# Side-chain changes in a minibinder against a DUF6445 family protein

The target is a DUF6445 family protein from Xanthomonadaceae.

Target sequence: MQPLQSHGKFRLTLANDVGRARVHTDHSHWSGILYLSAPEHCQGGTEFFRHRRTNTDRLALNPAELAALGYADGAAMHRDIIERDSNDESAWEPTMTIPMRFNRLVLLRPWFWHTAGPAFGDCAENGRLVYLMFFEQAG

Starting binder sequence: SFEDDFESFEVPGGIRVVLKDDGDMILVVIDSDSSKASIERARKIVEVLSNGSVDDLRDFLRQ

All structures and binding effects described here are computational predictions, not measurements.

## 1. F6->N

The first design, F6->N, is predicted to bind more weakly than the starting binder. In a binder loop, F6 rests against target M96, which the smaller, polar asparagine only grazes. The binder shifts, gaining contacts through F2 and E47 but losing a salt bridge to target D57 and hydrogen bonds to target N103. The aromatic ring may therefore help to hold the starting orientation. The starting binder remains the parent, the best design so far and the basis for the next change.

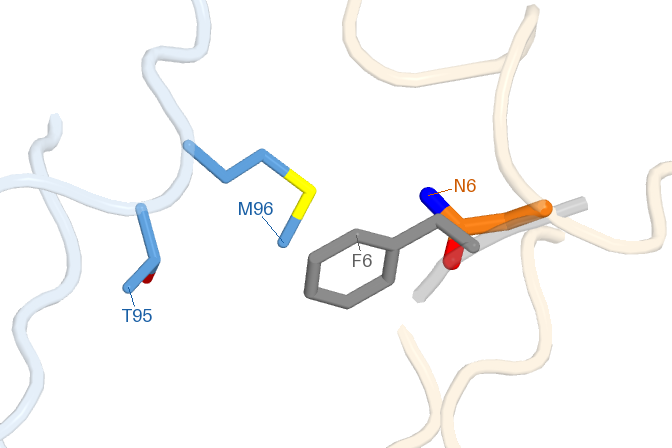
F6->N beside target T95 and M96, with the old side chain in gray, the new one in orange and target residues in blue. Only one of the repeated predictions is pictured each time, with dashes for its possible hydrogen bonds; the text goes by what most predictions agree on, which may be fewer bonds.

## 2. I39->L

I39->L, in the binder's first helix, leaves predicted affinity about the same. Isoleucine lies against target L34, Y131 and M133, and leucine keeps Y131 and M133 while losing L34. The side chains are equal in size and similarly hydrophobic, which probably lets one substitute for the other. The parent keeps I39.

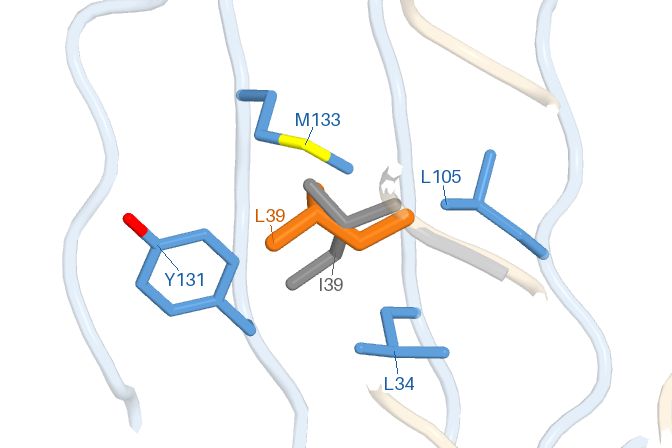
I39->L with target L34, L105, Y131 and M133.

## 3. R43->N

Predicted affinity decreases with R43->N, one turn further along the helix. Arginine leans on target F135, whereas asparagine only brushes F135 and S6. Binder V46 and S50 also lose contact with target P3. Asparagine is probably too short and polar to cover the aromatic ring as arginine's long side chain does, and the change is dropped.

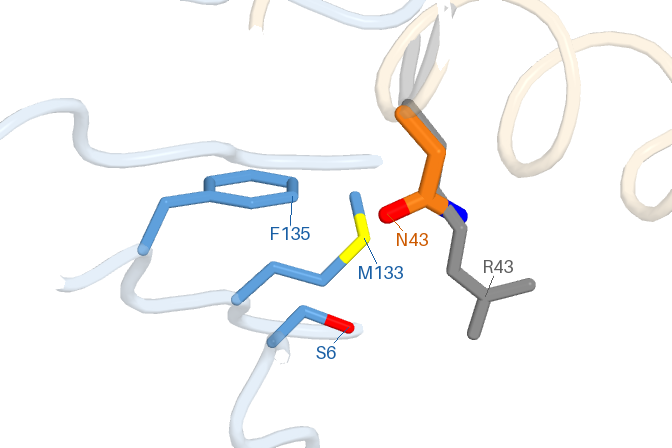
R43->N with target S6, M133 and F135.

## 4. S35->A

S35->A, near the beginning of the same helix, gives a better predicted binder. Serine has only glancing contact with target L34, L36 and N103. With alanine, the backbone at this position forms a hydrogen bond to N103, and elsewhere binder F2 meets target T95.

Since the new bond comes from the main chain, the methyl group probably acts indirectly. Alanine favors helical structure and may settle this end of the helix against the target. This design becomes the parent.

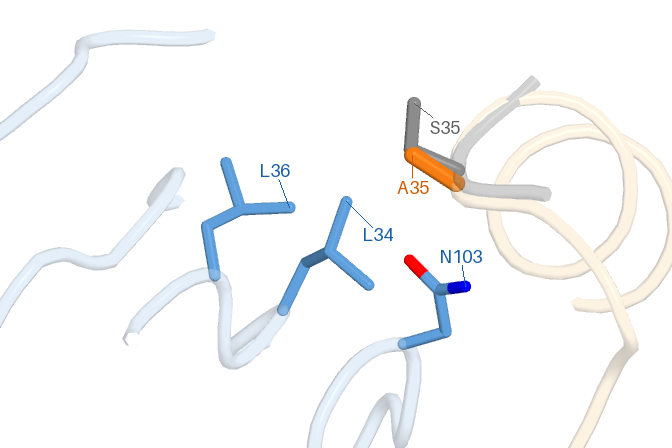
S35->A with target L34, L36 and N103.

## 5. I30->D

I30->D, in the binder's third strand, is predicted to destabilize the complex severely. I30 pairs with target L105 through a backbone hydrogen bond, while its side chain lies against L105 and L107. Aspartate gives up these interactions for salt bridges with target R101 and R104, and binder L27 loses target F48, M96 and I98.

The new charge pairs appear to be poor compensation for the lost strand pairing and hydrophobic contact. The parent keeps I30.

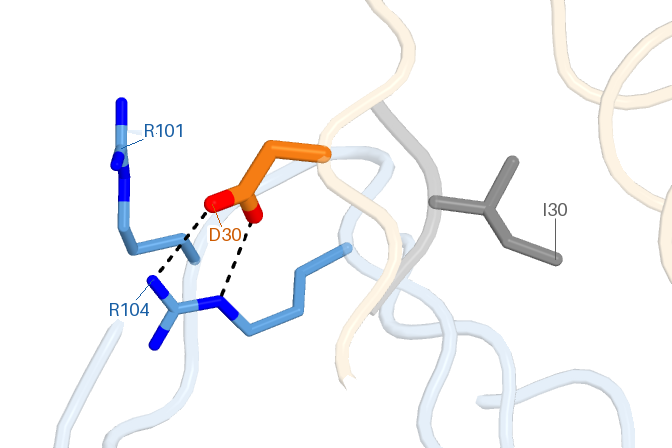
I30->D with target R101 and R104, the old binder superimposed on the new pose.

## 6. I26->D

Predicted binding is much weaker with I26->D, in the loop leading into the third strand. In the parent, I26 makes light contact with target W30, L107, L108 and R109. Aspartate finds no stable partner, and the binder moves, so that F6 and V18 leave target M96 and K20 loses its salt bridge to target D57. A carboxylate is probably costly to place beside this largely nonpolar patch, even with R109 nearby. The change is discarded.

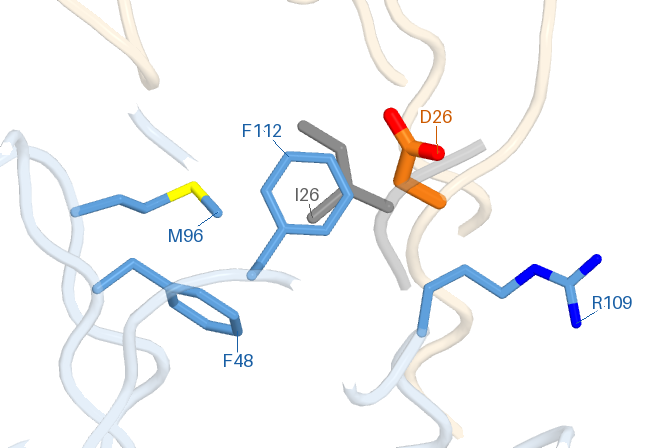
I26->D with target F48, M96, R109 and F112.

## 7. I26->P

With I26->P at the same position, predicted affinity increases. Proline sits against target W30, which isoleucine only skims in the parent. Binder F2 also moves from target T95 to I98, P99 and R104, while the V18 contact with target M96 and the K20 salt bridge to target D57 disappear.

Proline offers a nonpolar ring suited to the face of a tryptophan and restricts the loop's backbone. Either property could help, as could the new placement of F2. The design carrying S35->A + I26->P becomes the parent.

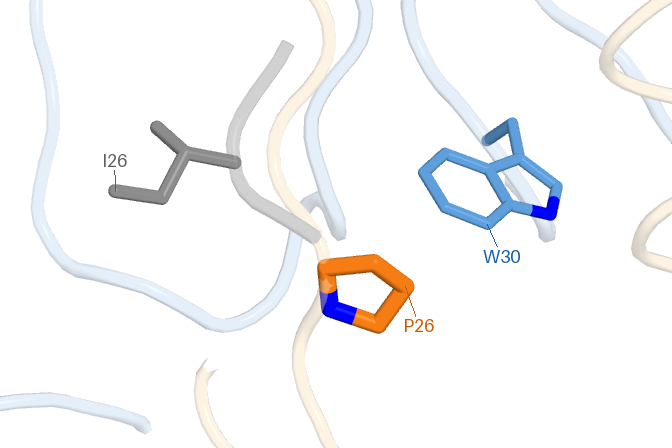
I26->P with target W30, the old binder superimposed on the new pose.

## 8. N51->Q

N51->Q, toward the far end of the first helix, has no appreciable effect on predicted binding. Asparagine touches target M1, whereas the longer glutamine has no persistent contact. Chain termini are often mobile, so the contact with M1 may contribute little. The parent is retained.

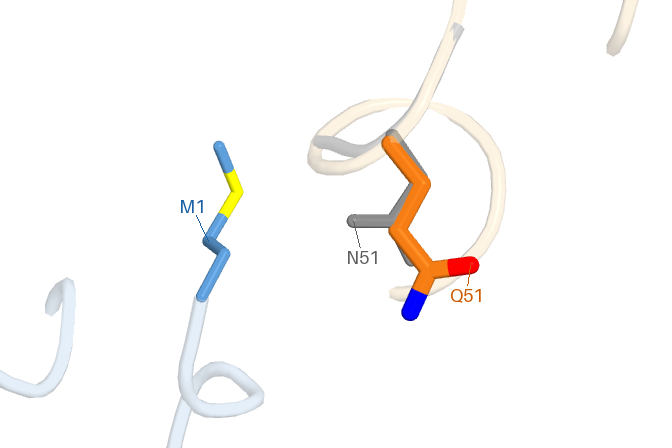
N51->Q with target M1.

## 9. V46->L

The V46->L design is predicted to bind about as tightly as the parent. From the first helix, valine meets target W30, L107 and F135. Leucine keeps these partners and also reaches target L4, but binder L27, I30 and R43 lose their respective side-chain contacts with target I98, L105 and F135. The site seems to accept a larger hydrophobic residue, with losses elsewhere offsetting the added reach. V46 stays.

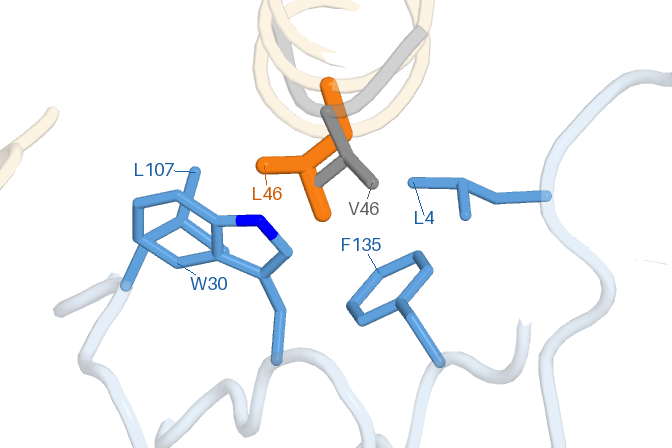
V46->L with target L4, W30, L107 and F135.

## 10. L27->W

Predicted affinity is essentially unchanged by L27->W in the third strand. Tryptophan engages the same target residues as leucine: F48, I98 and L108. Around it, binder E3 gains a salt bridge to target R104, D24 replaces M25 against target F112, and P26 loses target W30. This hydrophobic surface appears to have room for a bulky ring without rewarding it. The change is not carried forward.

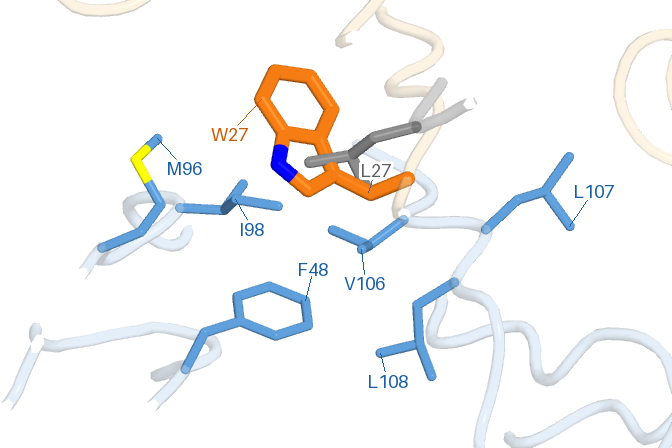
L27->W with target F48, M96, I98, V106, L107 and L108.

## 11. V46->P

V46->P yields a far poorer predicted binder. Proline still contacts target W30, L107 and F135, so its immediate partners do not explain the result. Nearby, binder I39 loses target M133 and R43 loses target F135, although A42 picks up M133.

Proline lacks the amide hydrogen needed for helical hydrogen bonding, and it may distort the helix in a way that valine and leucine do not. The parent is kept.

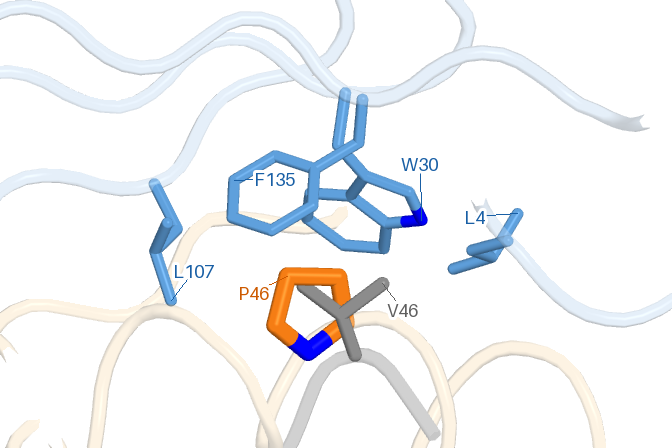
V46->P with target L4, W30, L107 and F135.

## 12. R43->L

With R43->L, predicted binding stays level with the parent. Leucine preserves arginine's contact with target F135 and adds M133. Taken with the weaker prediction for asparagine, this suggests that binder position 43 needs enough nonpolar length to reach F135, and that the positive charge is dispensable. The parent retains R43.

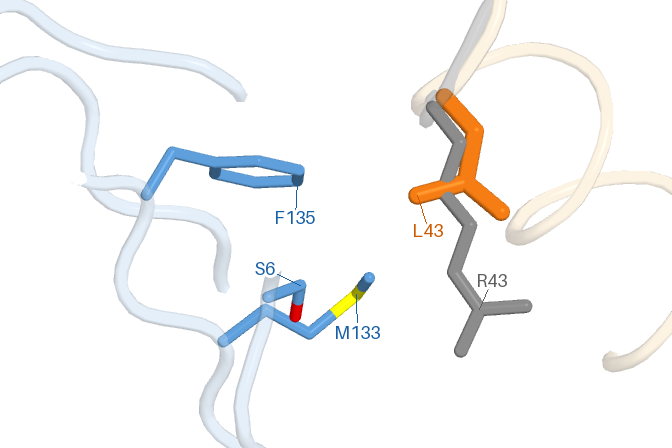
R43->L with target S6, M133 and F135.

## 13. M25->L

Predicted affinity decreases sharply with M25->L, in the loop before the third strand. Methionine lies against target F112, whereas leucine contacts W30 instead. Binder F2 exchanges target I98, P99 and R104 for T95 and M96, and K20 regains its salt bridge to target D57.

Although both residues are hydrophobic, methionine's flexible, unbranched chain may reach F112 in a way that leucine cannot. The displacement of F2 may add to the cost. M25 is retained.

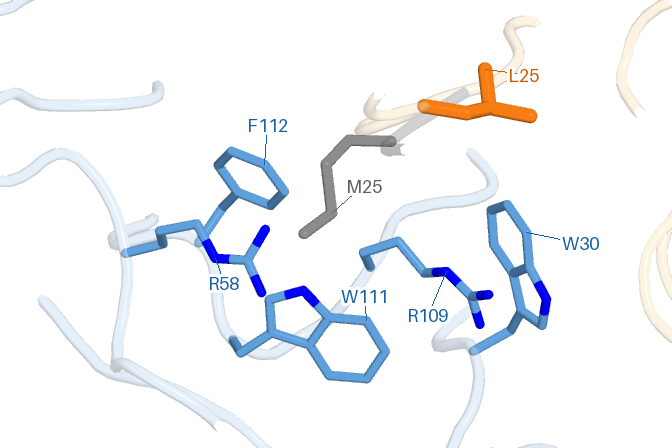
M25->L with target W30, R58, R109, W111 and F112.

## 14. I30->A

The I30->A design is predicted to bind far more weakly. Alanine keeps both the backbone hydrogen bond and a side-chain contact with target L105. In the helix, however, binder S38 moves from target L105 to L34, and A35 loses its hydrogen bond to target N103.

Strand pairing alone thus seems insufficient. The alanine and aspartate results both suggest that position 30 needs hydrophobic bulk, perhaps partly to support the adjacent helix. The parent stands.

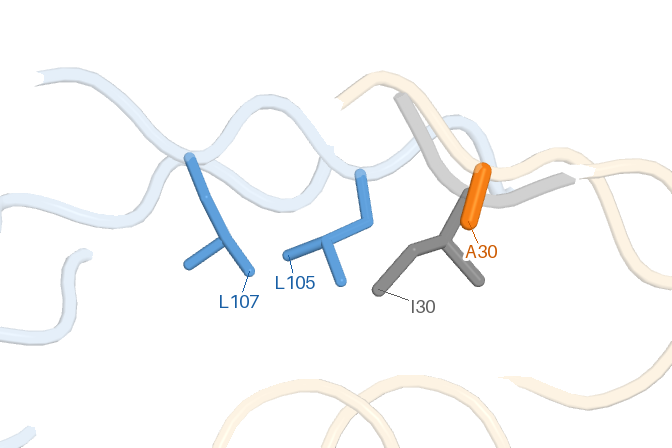
I30->A with target L105 and L107.

## 15. I39->L

I39->L, now made in the parent carrying S35->A + I26->P, again leaves predicted affinity about where it was. This time leucine retains all of isoleucine's target partners, L34, Y131 and M133. A neutral result in both backgrounds suggests that this patch is indifferent to where the side chain branches. I39 remains.

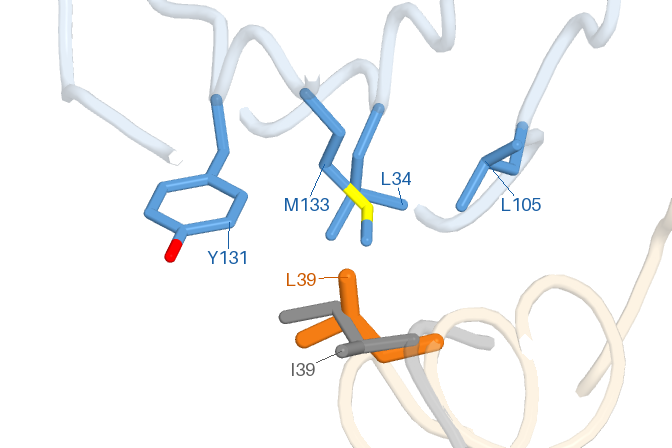
I39->L in the later parent, with target L34, L105, Y131 and M133.

## 16. S32->Q

S32->Q, in the loop between the third strand and the first helix, makes predicted binding much weaker. Serine has marginal contact with target F102 and N103, and glutamine has equally slight contact with N103, so the local interactions do not account for the large effect.

Further away, binder F2 loses target I98, P99 and R104, while K20 regains its salt bridge to target D57. The resemblance to M25->L hints at a wider rearrangement of the interface. The change is set aside.

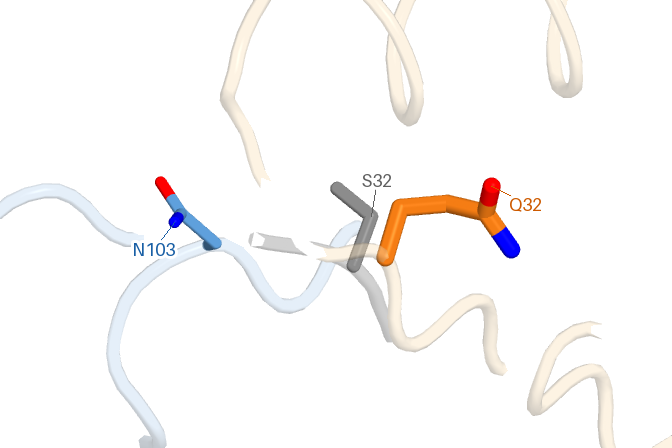
S32->Q with target N103.

## 17. S38->L

S38->L, in the first helix, is predicted to destabilize the complex greatly. Serine forms a hydrogen bond to the backbone of target N103 and rests against L105. Leucine touches both residues but has no hydroxyl to make that bond. Binder A35 also loses its hydrogen bond to N103, although S32 gains a backbone bond there.

A small polar side chain probably lets the helix approach closely and anchor itself, which added hydrophobic bulk cannot replace. The parent keeps S38.

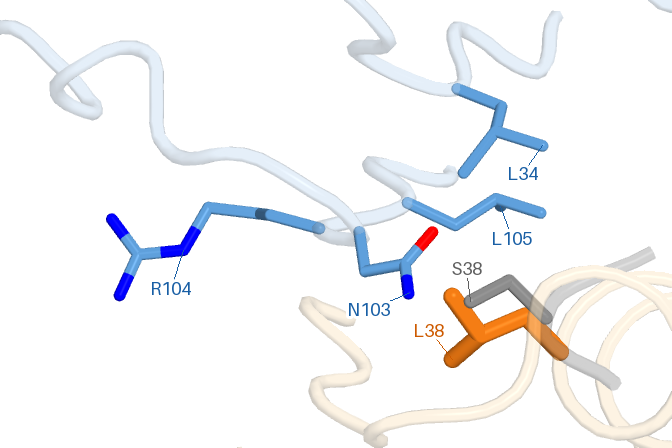
S38->L with target L34, N103, R104 and L105.

## The final design and what the target favors

The best design carries S35->A + I26->P. It is predicted to bind far more tightly than the starting binder, and its interface is modelled with confidence.

Final binder sequence: SFEDDFESFEVPGGIRVVLKDDGDMPLVVIDSDSAKASIERARKIVEVLSNGSVDDLRDFLRQ

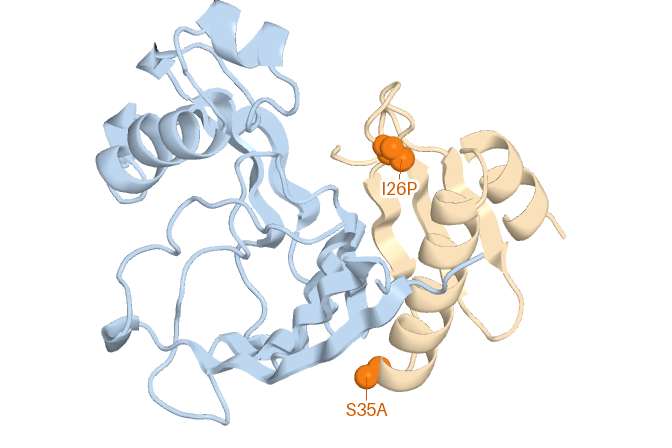
The final complex, with the target in pale blue, the binder in pale orange and the side chains from S35->A + I26->P as orange spheres.

The predictions favor a binder that pairs a strand with the target and covers the neighboring hydrophobic surface with a helix. Binder V28 and I30 form backbone hydrogen bonds with target L107 and L105, flanked by L27 against target F48, I98 and L108 and by a salt bridge from D31 to target R104. Position 30 favors a substantial hydrophobic side chain, while position 27 accepts leucine or tryptophan.

Along the helix, positions 39, 43 and 46 favor side chains with enough nonpolar surface to cover a patch that includes target W30, Y131, M133 and F135. Leucine is tolerated at each without improving predicted affinity. Near target N103, small residues are preferred: alanine at binder position 35 and serine at 32 and 38. In the loop before the strand, the predictions favor methionine at 25 against target F112 and proline at 26 against target W30.

The predictions argue against aspartate at binder positions 26 and 30, alanine at 30, asparagine at 6 and 43, leucine at 25, larger residues at 32 and 38, and proline within the helix at 46. They favor keeping the hydrophobic center of the interface intact while refining the loop and helix end that border it.